# A minibinder against a DUF86 domain-containing protein

A phenylalanine stands out from a helix of the target, a DUF86 domain-containing protein from Chloroflexota, offering its ring to a binding site fringed with charged residues. Facing it is a helical minibinder of 94 residues. Every structure and binding effect described here is computed, not measured.

Target sequence: MSKKSPADYLRDLLQELDDIATFTSEGKPGFFTDAKTRKAVIRSYEVIGEIAKRLPDNLRNANPQVDWRKLIGFRDFLAHHYEEVILEFIWDAVDDLPALRATITKMLDDLVVGE

Starting binder: MSKEEILELLEKVYRLAEEYSEKLERRQRETEDPEEKMTIRKIKYAYRAVLVQAEEIRDSEDEDAWSYLYYLLSKFLEGLERFERLVRENEERQ

Folding the sequences together gives this model.
């Protein structure tokens, strides 16, 4: 089995973003009242942060419109905090997802076309 | 962002926290807007976490710890921007 390529990481990242969109499709009230949904969203953000950390430096540096260090730091934030206000910070991140998804999609397309 | 740039951002956050302290306290007491109240709570939460993490990070070489501090600083600054917008909008409606 081949090891994971940058394109494979970007595909995994897109899958996590799509999963979050599905989990949050019923809106903010549904997110705040469903513990299973909250756990699923948090796990997806943890995976996103891990992928952002593993992407090659040159790929991140070519796409500075994404605040990569902030995504990585969010992973540790989620690990350290359990108070109700945390849900508001998570929901803020959900509002940013469409822009992030668009950038990751373009990054993947550029890698595939350049191959 | 380098560790040096994160430390510069930390100094900026310290200055802004001091500058906005009285206004945040006043608006917290006076505002009837739930969004402004939540924004103030998020700013204060982020700042308390900054104080703890800044002490922890001192001479750390742990890149994840620096990314976490950067996240907290970013949320404080984003919160202040939102706070200023909400206060301006709410004062115009009085």
């Amino acid at each position: 089995m081949s090891k994971k390529s940058p394109a494979d990481y970007l595909r995994d990242l897109l899958q996590e973003l799509d999963d979050i969109a599905t989990f949050t499709s019923e809106g903010k009230p549904g997110f705040f009242t469903d513990a299973k949904t909250r756990k699923a969203v948090i796990r997806s953000y943890e995976v996103i942060g891990e992928i952002a950390k593993r992407l090659p430096d040159n790929l991140r540096n070519a796409n500075p419109q994404v605040d990569w260090r902030k995504l990585i730091g969010f992973r540790d934030f989620l690990a350290h905090h359990y108070e109700e206000v945390i849900l508001e910070f998570i929901w803020d991140a959900v509002d940013d997802l469409p822009a992030l998804r668009a950038t990751i999609t373009k990054m993947l397309d550029d890698l595939v076309v350049g191959e | 962002m380098s560790k040096e740039e994160i430390l510069e951002l930390l100094e900026k956050v310290y200055r802004l926290a001091e500058e906005y302290s009285e206004k945040l306290e006043r608006r917290q007491r006076e505002t009837e807007d739930p969004e402004e109240k939540m924004t103030i709570r998020k700013i204060k939460y982020a700042y308390r976490a900054v104080l703890v993490q800044a002490e922890e990070i001192r001479d750390s070489e742990d890149e994840d710890a620096w990314s976490y501090l950067y996240y907290l600083l970013s949320k404080f600054l984003e919160g202040l921007e939102r706070f200023e917008r909400l206060v301006r909008e709410n004062e115009e409606r009085q």

That phenylalanine is the target's F77. Mutations are always in the binder, and each variant is compared with the reference, meaning the best design so far.

## The aromatic contacts of helices 2 and 3

Q: What is the impact of Y45L on binding strength?

A: Predicted binding strength decreases. From binder helix 2, Y45 lies against the target's F77, H81, V85, I86 and F89 and hydrogen-bonds to H81. Leucine keeps F77, V85 and F89 but loses H81 and I86, and the salt bridge from binder K75 to target D92 also goes. Leucine seems too short to span this patch.

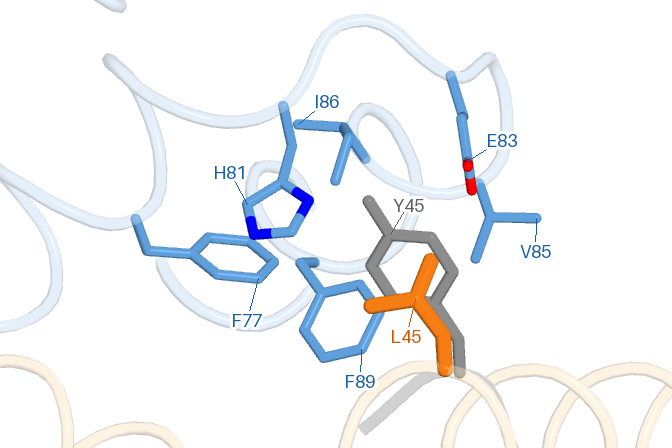
Y45L, with the old side chain in gray, the new one in orange, and target F77, H81, E83, V85, I86 and F89 in blue. In every panel, a dashed line is a polar contact in that particular model; some don't hold up in repeat predictions, and the text doesn't count them.

Q: How does Y70Q fare compared with the reference?

A: It fares far worse in the prediction. Y70, on binder helix 3, hydrogen-bonds to target D67 and rests against D67, R69 and K70. The variant cannot be placed reliably on the target, so we cannot say what glutamine does instead.

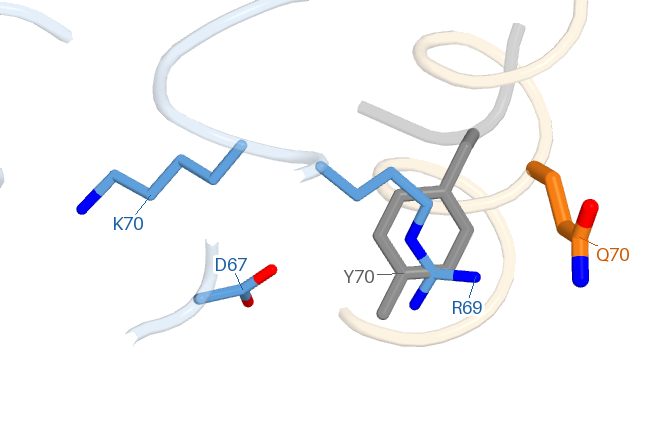
Y70Q with target D67, R69 and K70.

Q: Would you keep Y45K or drop it?

A: Drop it; modelled binding suffers greatly. Lysine retains the hydrogen bond to target H81 and adds a salt bridge to target E83, but gives up F77 and I86. Binder K75 again parts from target D92. A new charge pair apparently cannot repay the loss of a broad ring on a largely nonpolar surface.

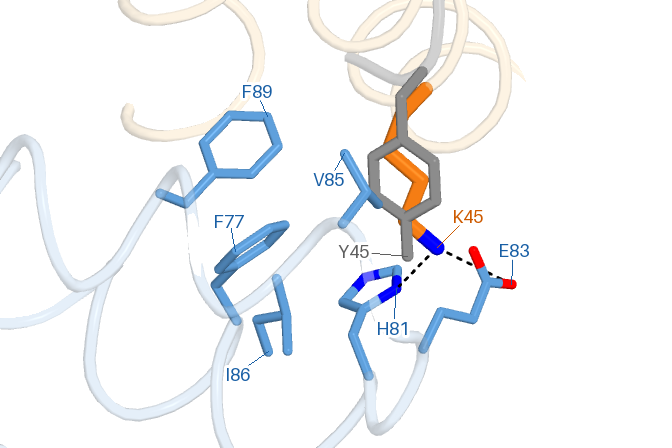
Y45K among target F77, H81, E83, V85, I86 and F89.

Q: Does Y71I strengthen or weaken the complex?

A: It weakens the computed complex. Y71, on binder helix 3, covers the target's K70, G73, F74 and F77. Isoleucine falls short of F77, and the bridge from binder K75 to target D92 is lost. Glycine has no side chain, so target G73 probably leaves room for a flat ring to extend toward F77.

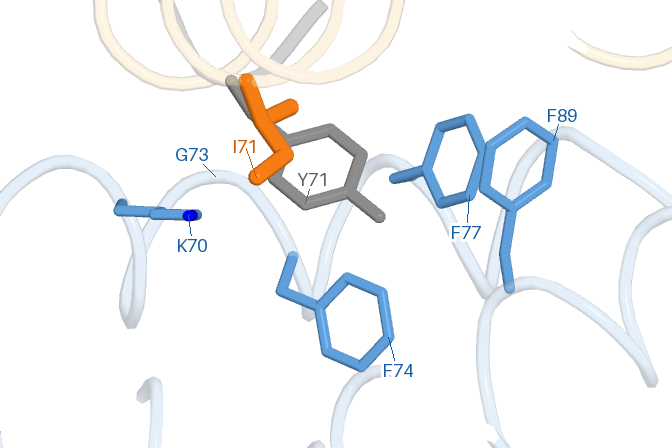
Y71I beside target K70, G73, F74, F77 and F89.

Q: Does Y68L leave affinity unchanged?

A: No, predicted affinity increases, and this variant becomes the reference. On binder helix 3, Y68 touches target D76, F77 and H80 and hydrogen-bonds to H81. Leucine keeps only D76 and F77. Those losses do not explain a gain, though a compact nonpolar side chain may fit more comfortably here.

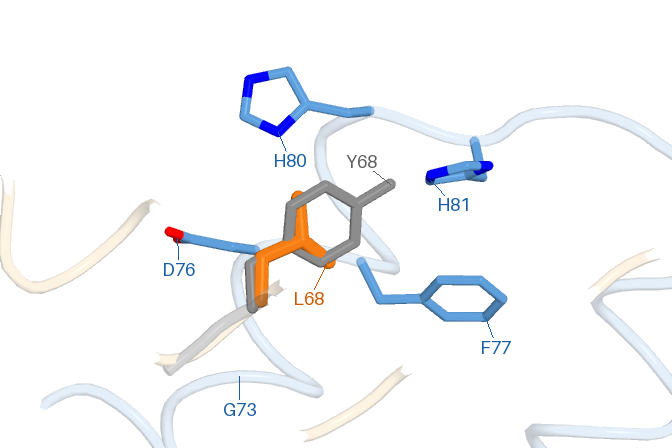
Y68L with target G73, D76, F77, H80 and H81.

## The charged rim and beyond

Q: What does D64H do to binding?

A: It is predicted to impair binding. D64, early in binder helix 3, forms a salt bridge with target K53 but sits near the like charge of target D76. Histidine hydrogen-bonds to both. That looks tidier, yet the result suggests the salt bridge is worth more than relief from the repulsion.

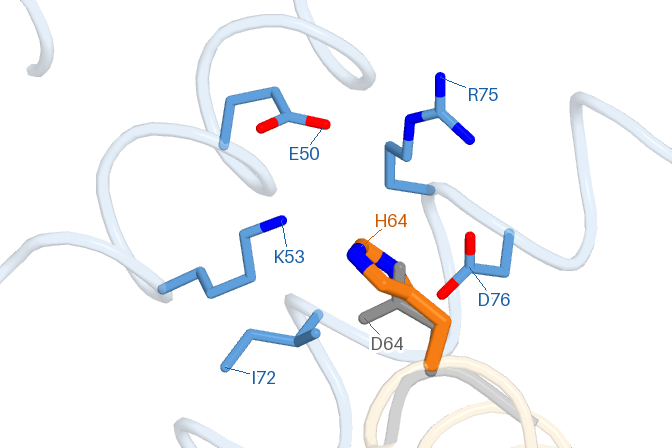
D64H near target E50, K53, I72, R75 and D76.

Q: How does Y70S affect binding strength?

A: Computed binding strength falls sharply. Serine touches only target R69, losing the tyrosine's hydrogen bond to D67 and its contact with K70, while binder K75 loses its bridge to target D92. A hydroxyl seems of little use without the ring that carries it out to its partner.

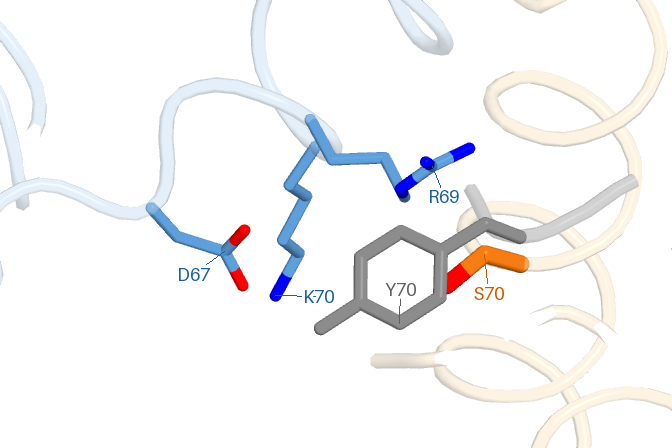
Y70S facing target D67, R69 and K70.

Q: How does E56K compare with the reference?

A: It fares better in the model and is carried forward with Y68L. Neither glutamate nor lysine at this helix 2 position makes a lasting contact with the target, so the interface offers no explanation. Reversing the charge might alter the binder's own stability or its longer-range electrostatics.

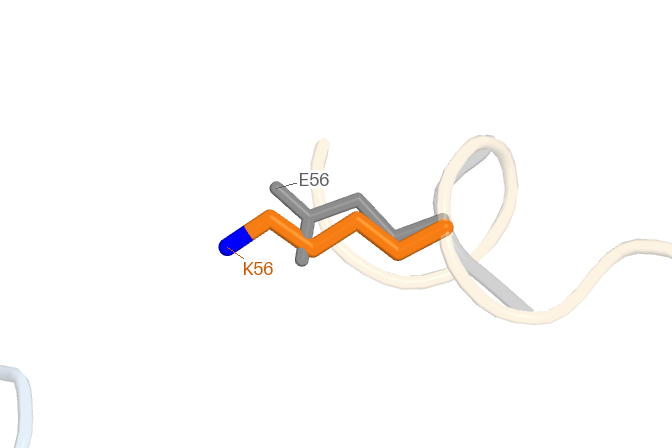
E56K, with no target residue near enough to be drawn.

Q: Should we keep D64F or drop it?

A: Drop it; predicted binding suffers. Phenylalanine leans on target K53, I72 and R75 but cannot form the aspartate's salt bridge to K53. Next door, binder E63 trades its bridge to target R69 for simple contact with K53. As with histidine, losing the negative charge appears to cost more than the new contacts return.

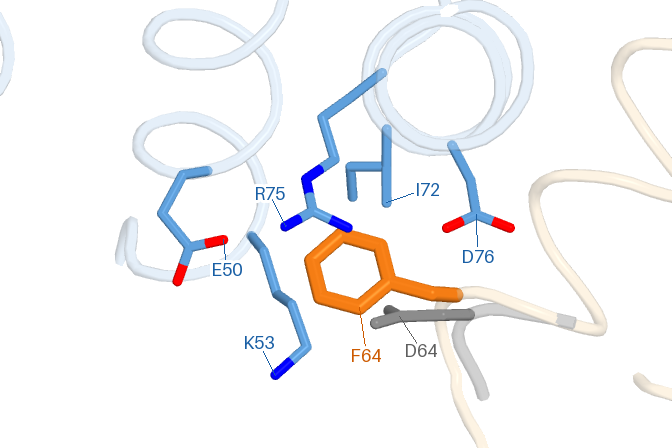
D64F with target E50, K53, I72, R75 and D76.

Q: Is the complex stronger or weaker with M1D?

A: Weaker, by prediction. M1, in the binder's opening loop, makes a backbone hydrogen bond to target R69, whereas aspartate finds no stable partner. Binder E63 also loses its salt bridge to R69, and binder S67 its hydrogen bond. An acid might be expected to attract arginine, but this one seems to unsettle the arrangement around it.

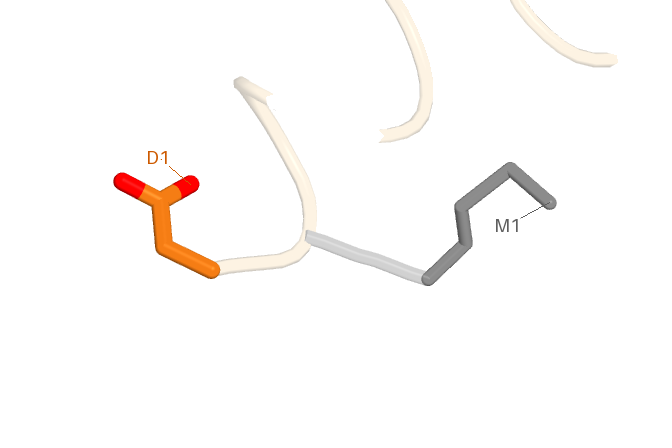
M1D, with the old binder overlaid on the new pose and no target residue close enough to draw.

## The face of helix 2

Q: Is affinity intact after K42H?

A: No, modelled affinity drops steeply. Binder K42 runs along target E88 and F89 and ends in a salt bridge with D92. Histidine touches V85, E88 and F89 but, shorter and mostly neutral, makes no such bridge, which is the likely cost. Nearby, binder Y45 loses target I86, binder Y71 gains target F89, and binder K75 no longer sits near target K70.

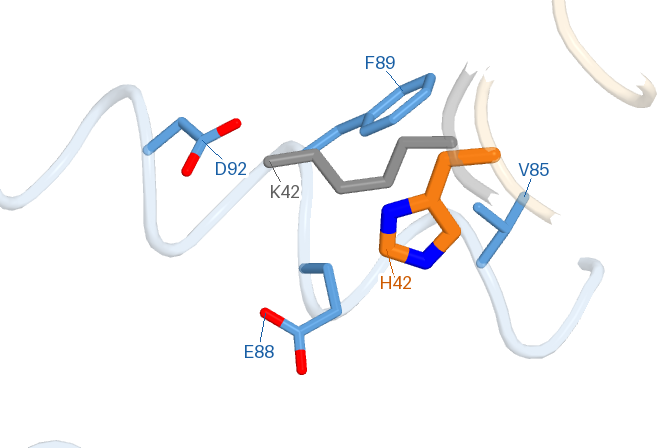
K42H opposite target V85, E88, F89 and D92.

Q: What happens to binding with Y45W?

A: It is severely impaired in the prediction. Tryptophan covers much the same target surface as tyrosine, but its hydrogen bond goes to E83 instead of H81, and binder K75 loses its bridge to target D92. Taken with leucine and lysine, this suggests that the patch selects tyrosine's particular shape and hydroxyl placement over sheer bulk.

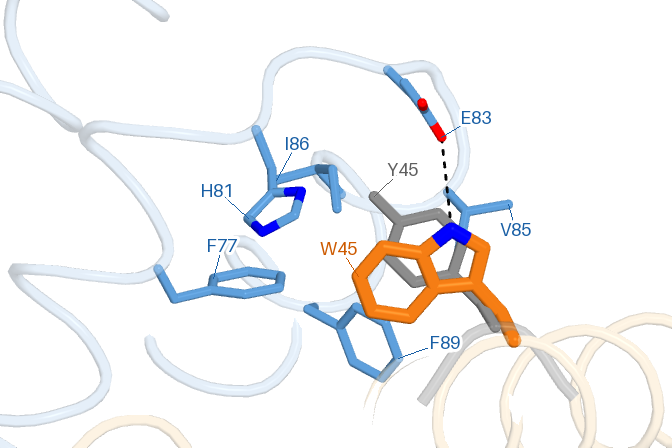
Y45W among target F77, H81, E83, V85, I86 and F89.

Q: What impact does R41M have on binding strength?

A: Predicted strength is essentially unaffected, and the reference keeps arginine. Binder R41 only grazes target V85, while methionine settles against it. The added nonpolar contact is perhaps too peripheral to matter.

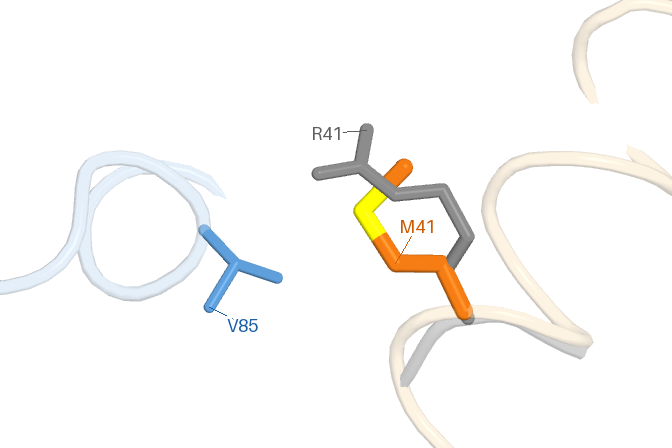
R41M next to target V85.

Q: How does M38I fare against the target?

A: It is computed to fare better, and joins Y68L and E56K in the reference. Both methionine and isoleucine rest against target E88, so the contacts do not reveal why. One possibility is that the stiffer, branched side chain gives up less freedom on binding.

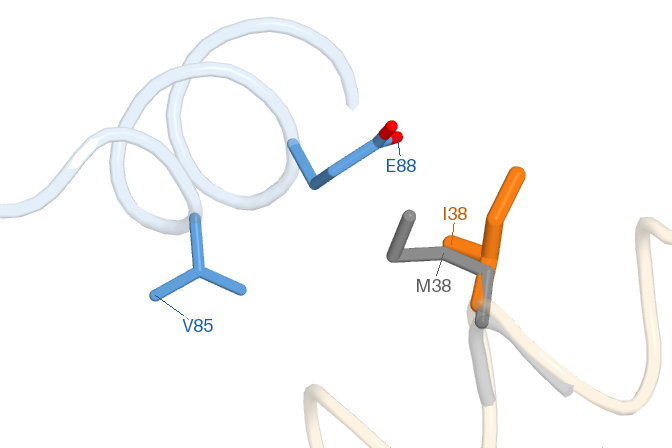
M38I beside target V85 and E88.

## The middle of helix 3 and neighboring helix 1

Q: Would you keep or drop Y70L?

A: Drop it; binding is expected to suffer badly. Leucine reaches target R69 but neither D67 nor K70. Binder I6 also slips off target R69, and binder Y71 and K75 draw away from target K70, although binder D64 gains contact with target K53. Nonpolar bulk alone does not appear to replace this tyrosine.

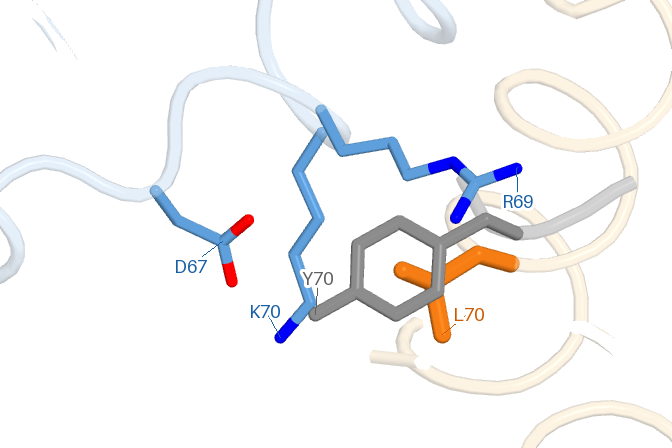
Y70L with target D67, R69 and K70.

Q: Does L68K strengthen the complex or weaken it?

A: It greatly weakens the modelled complex. Lysine keeps leucine's contacts with target D76 and F77 and adds a hydrogen bond to H81. Partly burying a charge beside F77 probably costs more than that bond provides. Notice that tyrosine also bonds to H81 from this position, and leucine outperforms both.

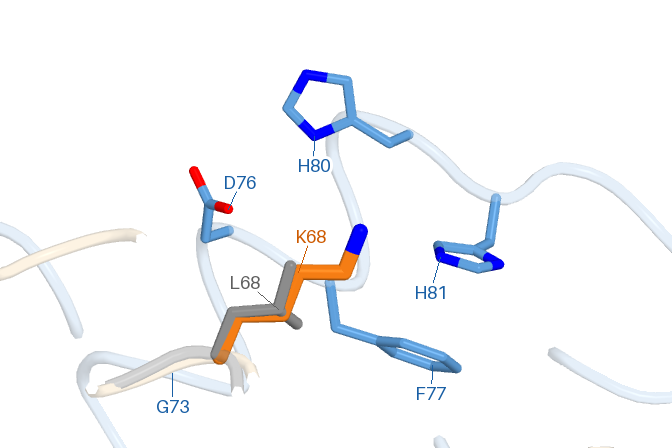
L68K near target G73, D76, F77, H80 and H81.

Q: Does Y70N leave affinity intact?

A: No, predicted affinity drops a long way. Like serine and leucine, asparagine meets only target R69. Its amide can form hydrogen bonds, but it seems too short to reach target D67 as tyrosine does, and it offers no broad face to target K70.

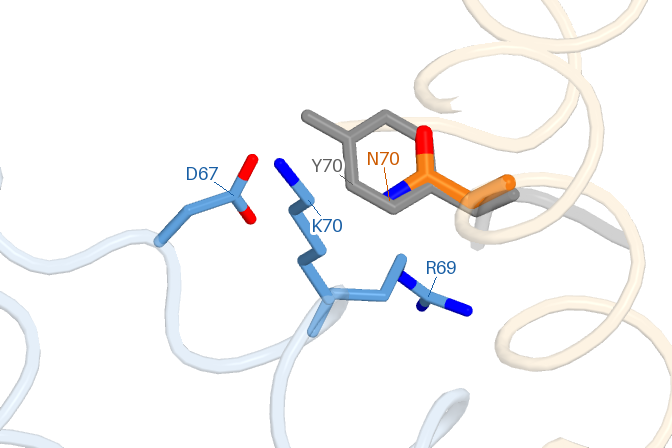
Y70N facing target D67, R69 and K70.

Q: What does I6V do to binding?

A: It impairs computed binding. I6, on binder helix 1, touches target R69, and valine, just one carbon smaller, does not hold that contact. Farther off, binder R41 loses touch with target V85. Isoleucine may help keep R69 positioned among its other binder partners.

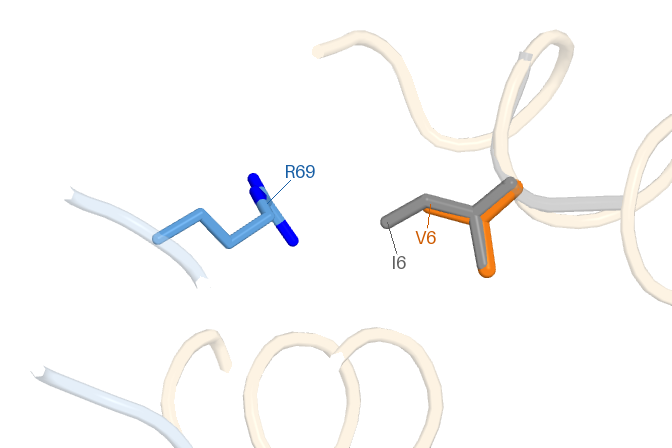
I6V beside target R69.

Q: What is the impact of Y71I now that the reference carries M38I/E56K/Y68L?

A: Predicted binding strength decreases, this time by a large margin. Isoleucine again keeps target K70, G73 and F74 and misses F77. Binder K75 loses its bridge to target D92, and both it and binder S74 separate from target K70. The same direction in both backgrounds supports the inference that the ring's reach matters.

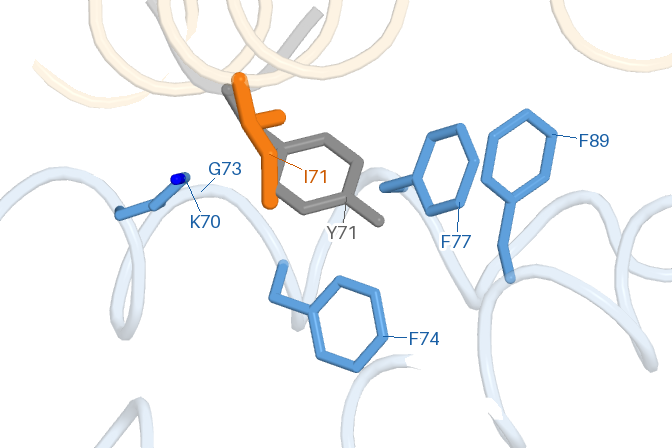
Y71I with target K70, G73, F74, F77 and F89.

## The whole interface

The best design overall is M38I/E56K/Y68L. It is predicted to bind far better than the starting binder, and its interface is modelled with confidence.

Final binder: MSKEEILELLEKVYRLAEEYSEKLERRQRETEDPEEKITIRKIKYAYRAVLVQAEKIRDSEDEDAWSLLYYLLSKFLEGLERFERLVRENEERQ

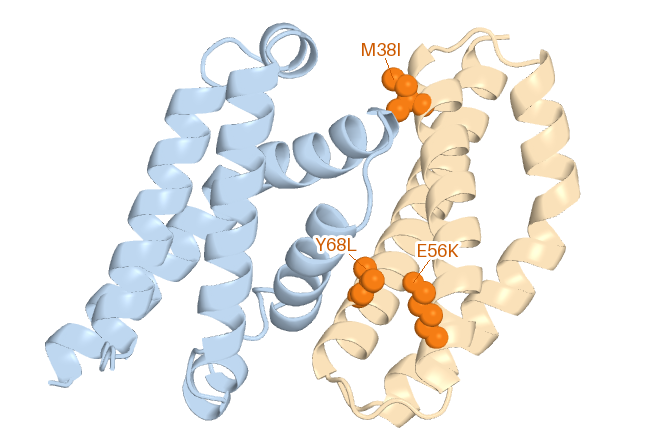
The final complex, with the target in pale blue, the binder in pale orange and the M38I/E56K/Y68L side chains as orange spheres.

What does this target want? The predictions favor tyrosines at binder positions 45, 70 and 71. Y45 spans the patch between target F77 and F89 while bonding to H81, Y70 lies over target R69 and K70 while bonding to D67, and Y71 reaches across target G73 to F77. Position 68 does best with a compact nonpolar leucine against target F77. At the edges, isoleucine is preferred over valine at 6 and over methionine at 38, while position 41 accepts arginine or methionine.

Around that core, the predictions favor matched charges: binder K42 with target D92, and binder D64 with target K53. The bridges from binder K75 to target D92 and binder E63 to target R69 also look worth preserving, though neither is tested directly. Lysine at binder position 56 is favored without any steady target contact.

They argue against replacing those tyrosines, placing lysine at 68 or aspartate at 1, and trading a salt bridge for a ring. A new hydrogen bond or charge pair is no assurance of better predicted binding, so always ask what the old side chain provides.